Designing a nanobody against a bacterial carrier domain-containing protein

The target is a bacterial carrier domain-containing protein: MIFEKLLTVFREVFLDEDLQIDGSTTAQDIPGWDSFVHVTLMVKVEETFGVQFDDDEIGGLADVGELQQLIAGKLG

The starting nanobody, numbered sequentially along its chain, is: QVQLQESGGGLVQAGGSLRLSCAASGRTIDDYTVAWFRQTPGKEREFVAAINLSDGRTLYADSVKGRLTISRGNAKNTVSLQMNVLKPDDTAVYYCAAGSPESRRYLDYWGQGTQVTVSS

Predicted structure:
């Protein structure tokens, strides 16, 4: 459930309905994942899951897997 | 490195307007992402708006859409947040933050904040 919604968010943000991601995907793996897109992605995730990230959480994630764990933690 | 200083806060009546400014020193931020956040005591920080200064893309939180406008400021190395139709719920300390395109932390630099108080 979390991953499927997250995949939808990524595809919308990167405007690519065929985008593939997994828990090891990083910003280097997706062209166009710059600072602005990162902020956009985090805000869209907040809206989609009804969660709220603080500045440290927005500013630093290593990969999609960390984002999934952060979301799961916020929902639990 | 980069220091950010917010200004333009103050007390305003509901329905009023304020213009906040974020001034950067140390380095030019012509291609940085700059964002505004706000925080009320006892609550987590909330995203407000962001701009990519290299190409002008903007993003707004749903709670402020249509009322707030982020733009490059008139003075060199500044970003503005125009705030219209202010509501008591907009009362908060407003922070600007900035990150270079190549930053691993995406938003490395943060200002000290400016208080906005909207009276009912």
């Amino acid at each position: 459930m979390i991953f499927e919604k997250l995949l939808t968010v990524f595809r919308e943000v990167f405007l690519d309905e065929d985008l593939q991601i997994d828990g090891s995907t990083t910003a280097q793996d997706i062209p166009g994942w710059d600072s602005f897109v990162h902020v956009t992605l985090m805000v869209k995730v907040e809206e989609t899951f009804g969660v709220q990230f603080d500045d440290d959480e927005i500013g630093g994630l290593a990969d999609v897997g960390e984002l999934q764990q952060l979301i799961a933690g916020k929902l639990g | 490195q980069v220091q950010l200083q917010e200004s333009g806060g103050g007390l305003v009546q509901a329905g009023g307007s304020l213009r906040l400014s974020c001034a950067a020193s140390g380095r030019t931020i012509d291609d940085y992402t700059v964002a505004w956040f706000r925080q009320t005591p006892g609550k987590e920080r909330e995203f407000v708006a962001a701009i990519n200064l290299s190409d002008g893309r903007t993003l707004y939180a749903d709670s402020v859409k249509g009322r707030l406008t982020i733009s490059r400021g008139n003075a060199k190395n500044t970003v503005s947040l125009q705030m219209n139709v202010l509501k008591p719920d907009d009362t908060a300390v407003y922070y600007c933050a900035a990150g270079s395109p190549e930053s691993r932390r995406y938003l490395d630099y943060w200002g000290q904040g400016t208080q906005v108080t909207v009276s009912s």

All structures and binding changes here come from a computer model that assesses predicted interfaces, and none has been measured.

We begin with N52I/Y106S, in the binder's CDR2 and CDR3 loops, and predicted binding is reduced. Originally, Asn52 rests against the target's Phe36, and Tyr106 against its His38 and Gly59. The mutant has no reliable pose, so we cannot inspect new contacts or say which mutation is responsible. The starting sequence remains our working design.

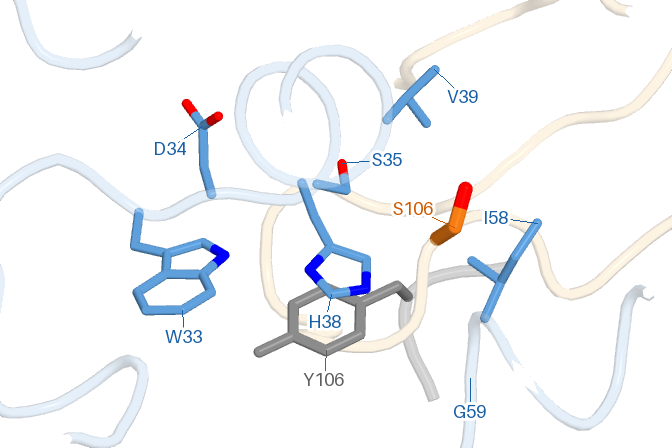
Y106S near the target's His38, Val39 and Gly59, with the old side chain in gray, the new one in orange and target residues in blue. Each close-up shows one of several predicted models, with close polar atoms joined by dashes; the discussion ignores those that don't recur across predictions.

Next comes R105S, in CDR3, which leaves predicted binding essentially unchanged. Arg105 only grazes the target's Asp56, Gly59 and Gly60, and serine just brushes Gly59. In this pose the arginine seems to have little to lose. We keep the working design.

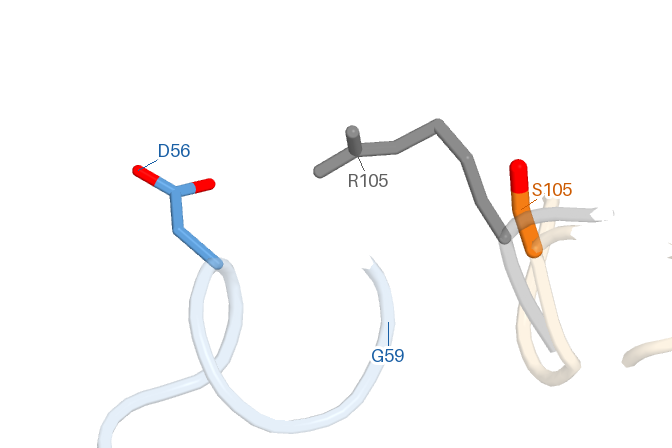
R105S beside the target's Asp56 and Gly59.

G99S, also in CDR3, is predicted to strengthen binding. Both glycine and serine only skim the target's Ser35, but the binder shifts. Its Thr33 gains the target's Val39, its Arg104 backbone hydrogen-bonds to His38, and its Arg105 meets Asp55. Its Asp62 also leaves the like-charged target Glu47. Binder Tyr106 gives up His38 and settles among the target's Val39, Met42, Val43, Phe53 and Ile58, hydrogen-bonding to Glu46 and, through backbone, to Asp55. Serine is less flexible than glycine, so it may work indirectly, by shaping the loop. This becomes the working design.

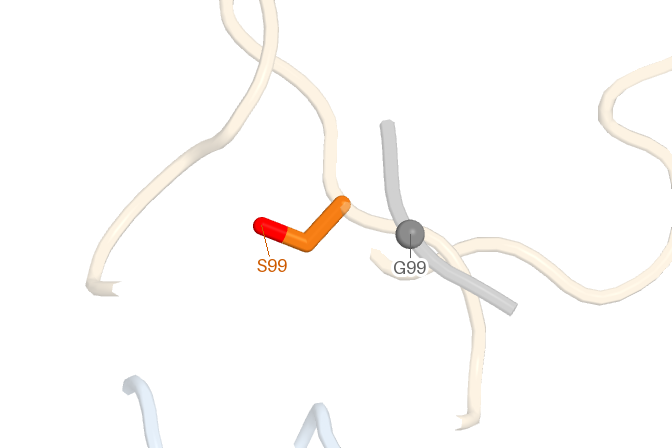
G99S, with no target residue near enough to be drawn.

With R105F/Y106L, predicted binding is sharply reduced. Binder Arg105 by now forms a salt bridge with the target's Asp56, which uncharged phenylalanine cannot replace. Leucine at 106 touches only the target's Ile58 and Gly59, losing the tyrosine's hydrogen bonds and most of its packing. Either loss could matter, and we leave the pair behind.

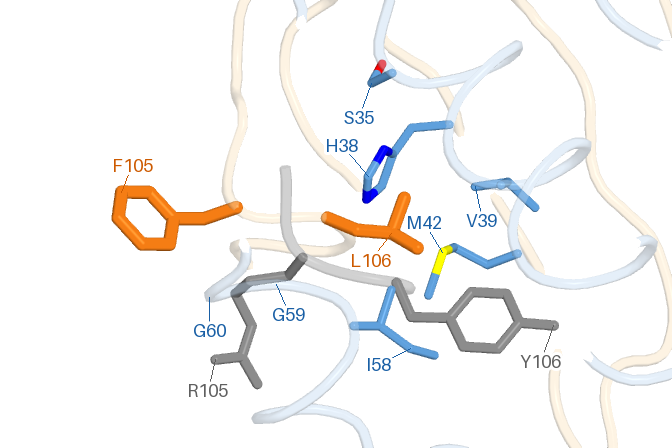
R105F/Y106L with the target's Val39, Met42, Ile58 and Gly59.

The candidate N52E/D108E, spanning CDR2 and CDR3, is predicted to be advantageous. Glu52 lies against the target's Phe36, as asparagine did, and Glu108 just reaches Asp55, where aspartate had no stable contact. The target's Asp55 gains a salt bridge to binder Arg105 and loses a hydrogen bond to binder Trp110. That bridge may help, but the new residues' own contacts explain little. Both mutations enter the working design.

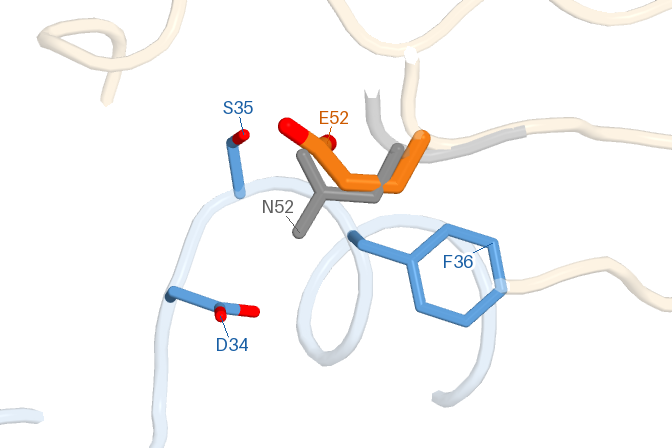
N52E next to the target's Asp34, Ser35 and Phe36.

Now take I51K/L107W, in the same two loops, for which predicted binding is improved. Position 51 hardly meets the target's Phe36, before or after. Leu107 covers the target's Val39, while the larger tryptophan covers Val43 too, plausibly burying more hydrophobic helix surface. Binder Leu59 also gains the target's Lys44, and Tyr106 adds a hydrogen bond to the backbone of Val43. We cannot divide the credit, and we carry both mutations forward.

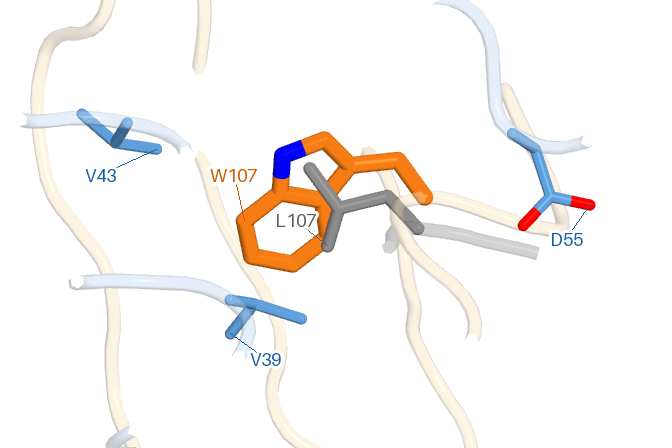
L107W with the target's Val39, Val43 and Asp55.

S99G/Y106N is predicted to weaken binding severely. Restoring glycine removes a faint contact with the target's Val39, and asparagine at 106 exchanges the tyrosine's whole network for a glancing touch on Asp55. The pose moves, and binder Arg45 loses its salt bridge to the target's Glu46. Undoing a helpful mutation and shrinking the tyrosine may both contribute. The working design stands.

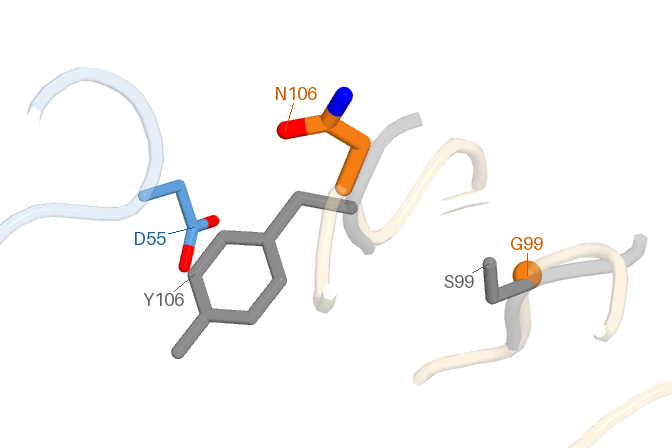
S99G/Y106N near the target's Asp55, with the old binder overlaid on the new pose.

Y106H is predicted to be highly damaging. Histidine leaves the tyrosine's site for the target's Gly59, contacting it and hydrogen-bonding to its backbone as the binder shifts. Although aromatic and polar, it is probably too short to fill the hydrophobic site and also reach the target's Glu46. Tyrosine stays.

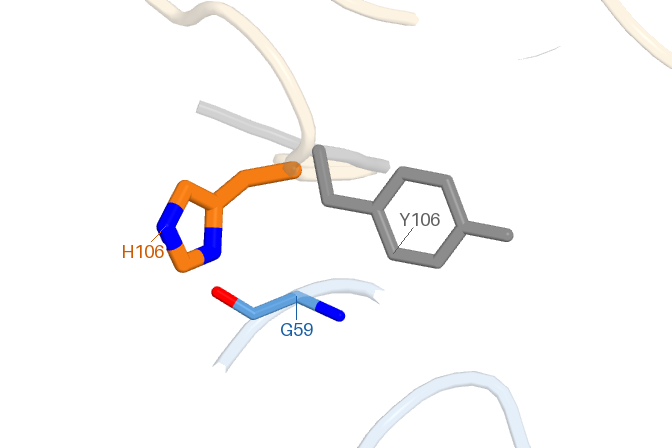
Y106H by the target's Gly59, with the old binder overlaid on the new pose.

For R105K/Y106L, predicted binding is greatly reduced. Lysine keeps the positive charge, yet holds neither the arginine's salt bridge to the target's Asp55 nor its backbone hydrogen bond to His38. Leucine packs against the target's His38, Val39 and Ile58 without the tyrosine's hydrogen bonds. Since both change and the pose moves, we cannot judge lysine separately. Neither is kept.

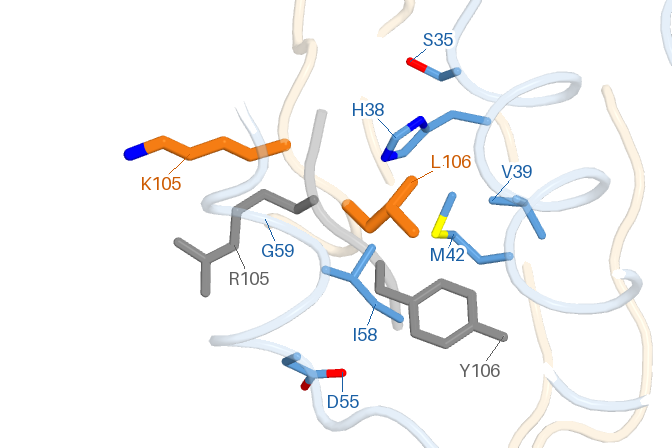
R105K/Y106L with the target's His38, Val39, Asp55 and Ile58.

Turning to CDR2, A50Q/L59R is predicted to weaken binding markedly. Binder Ala50 sits at the edge of the target's Phe36, and Leu59 leans on Thr40 and Lys44. Larger side chains might crowd this region, and arginine might repel that lysine, but no trustworthy pose emerges to check either idea. We drop the candidate.

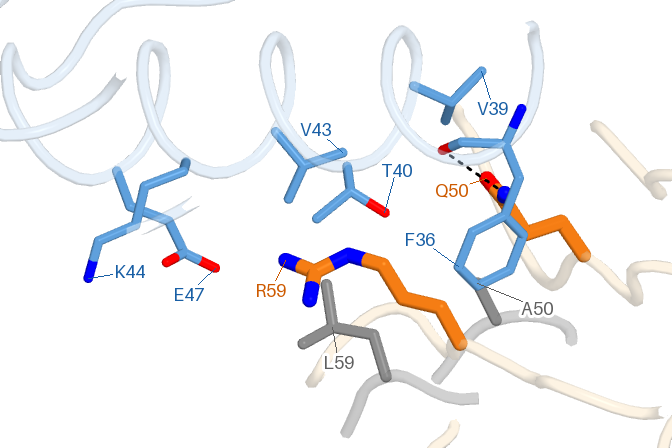
A50Q/L59R near the target's Phe36, Thr40 and Lys44.

In CDR1, T33I is predicted to be very damaging. Threonine fits against the target's Phe36 and Val39, whereas isoleucine contacts Ser35 and Phe36. The binder shifts, bringing its Asp62 near the target's Glu47 and its Lys65 near Lys44, both like-charge pairings. The extra bulk seems to displace the binder, even beside hydrophobic partners. We retain threonine.

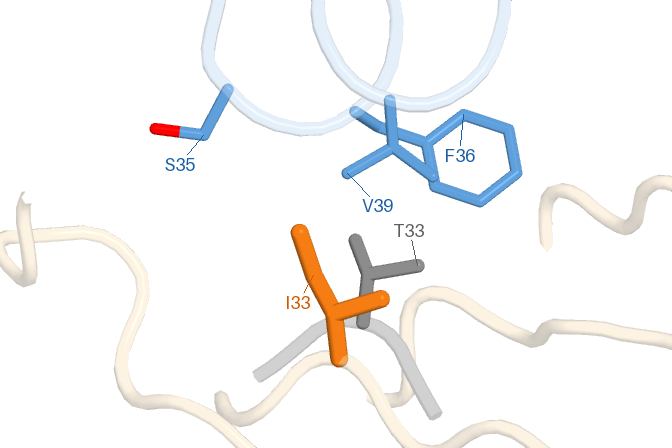
T33I with the target's Ser35, Phe36 and Val39.

Back in CDR3, R105I reduces predicted binding substantially. The arginine's links to the target's His38 and Asp55 vanish, isoleucine only grazes Gly59, and the pose changes. Recall that serine was tolerated here in the starting design. The likely difference is that arginine has since acquired partners, so a position's importance can depend on the pose. Arginine stays.

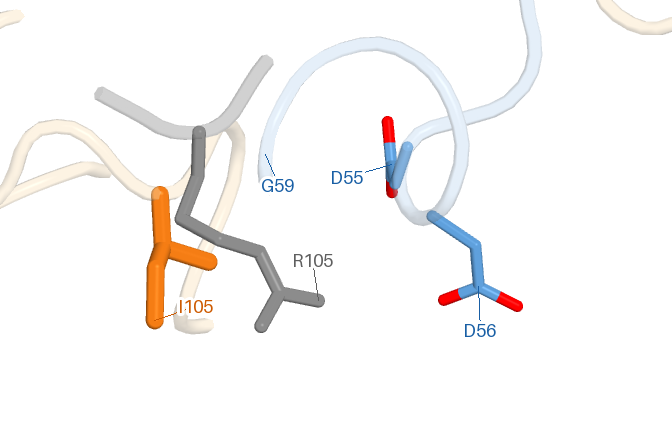
R105I near the target's Asp55, Asp56 and Gly59.

The CDR3 pair P101R/Y106F is predicted to weaken binding considerably. Arg101 gains a backbone hydrogen bond to the target's Ser35, which proline only brushed. Phe106, however, keeps just a faint contact with the target's Asp55, and binder Arg45 loses Glu46 and Phe53. One new bond apparently cannot offset those losses, and the working design holds.

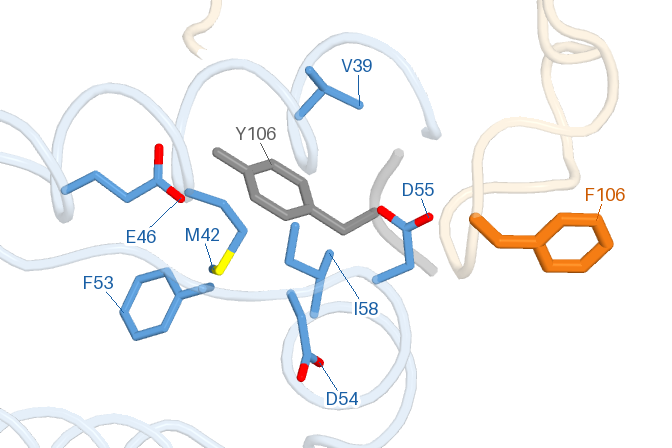
Y106F with the target's Met42, Glu46, Phe53 and Asp55.

R104M/Y106W, in the same loop, brings a large reduction in predicted binding. Arg104 hydrogen-bonds to the backbone of the target's Trp33 and engages His38, while methionine contacts Ala27 instead. Tryptophan at 106 ends up on the target's Gly59 in a shifted pose, perhaps too bulky for the tyrosine's site. Their separate costs are unknown, and we keep neither.

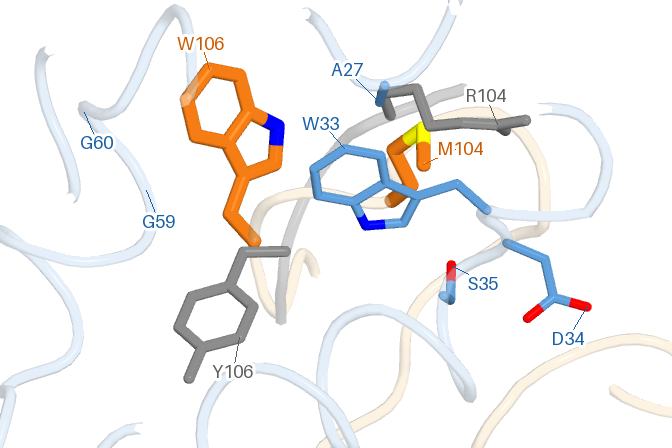
R104M/Y106W near the target's Ala27, Trp33 and Gly59, with the old binder overlaid on the new pose.

Y106F on its own is predicted to be strongly damaging. Only a hydroxyl is removed, yet the ring leaves its site and merely skims the target's Gly59 as the binder moves. This suggests that the hydroxyl's hydrogen bonding, probably to the target's Glu46, holds the ring in place. We keep tyrosine.

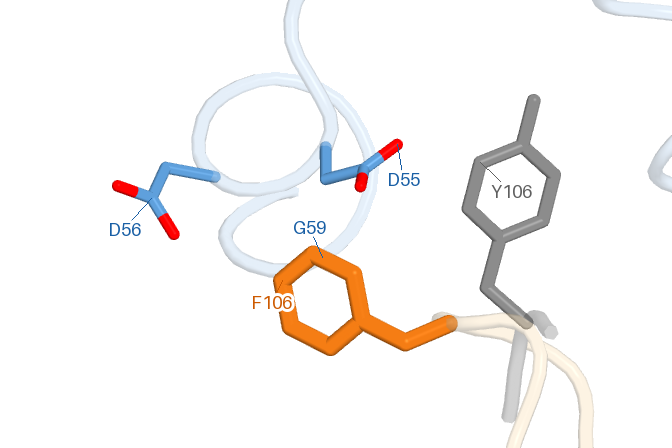
Y106F near the target's Asp55, Asp56 and Gly59, with the old binder overlaid on the new pose.

With E52T/L59Y, in CDR2, predicted binding is much reduced. Threonine touches the target's Phe36 just as glutamate does, and tyrosine keeps Thr40 but loses the leucine's contact with Lys44. These modest contact changes do not account for so large a drop. The pair is set aside.

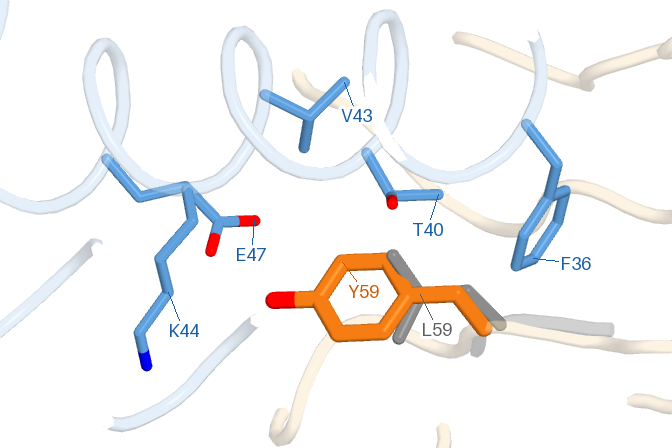
L59Y with the target's Thr40, Val43 and Lys44.

The best design overall therefore carries I51K/N52E/G99S/L107W/D108E. Its modelled interface is confident, and its predicted binding is greatly improved over the start.

Its sequence is: QVQLQESGGGLVQAGGSLRLSCAASGRTIDDYTVAWFRQTPGKEREFVAAKELSDGRTLYADSVKGRLTISRGNAKNTVSLQMNVLKPDDTAVYYCAASSPESRRYWEYWGQGTQVTVSS

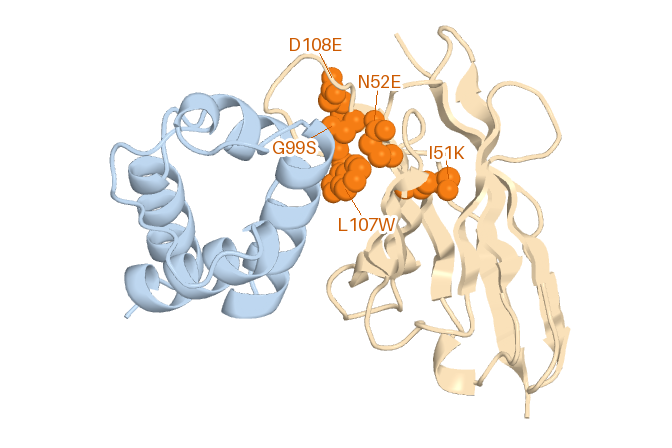
The whole final complex, with the target in pale blue, the binder in pale orange and the side chains that differ from the start as orange spheres.

So what does this target want? The predictions favor covering its helical face around Phe36, Val39 and Val43 while pairing with the surrounding acidic residues. Binder position 106 needs tyrosine, whose ring and hydroxyl together suit a hydrophobic site bordered by Glu46. Position 105 favors arginine facing the target's Asp55, and position 33 favors compact threonine against Phe36 and Val39. Serine at 99 appears to help set this pose.

With less certain individual credit, the predictions also favor the binder's Trp107 over the two valines, Glu52 on Phe36, Leu59 on Thr40 and Lys44, and Arg104 by Trp33 and His38. Binder Arg45 and Arg57, never varied, form salt bridges with the target's Glu46 and Asp34. The changes to avoid, by these predictions, are replacing Tyr106 even with another aromatic, removing Arg105 once it has partners, adding bulk at 33, and shifting the binder so that like charges meet.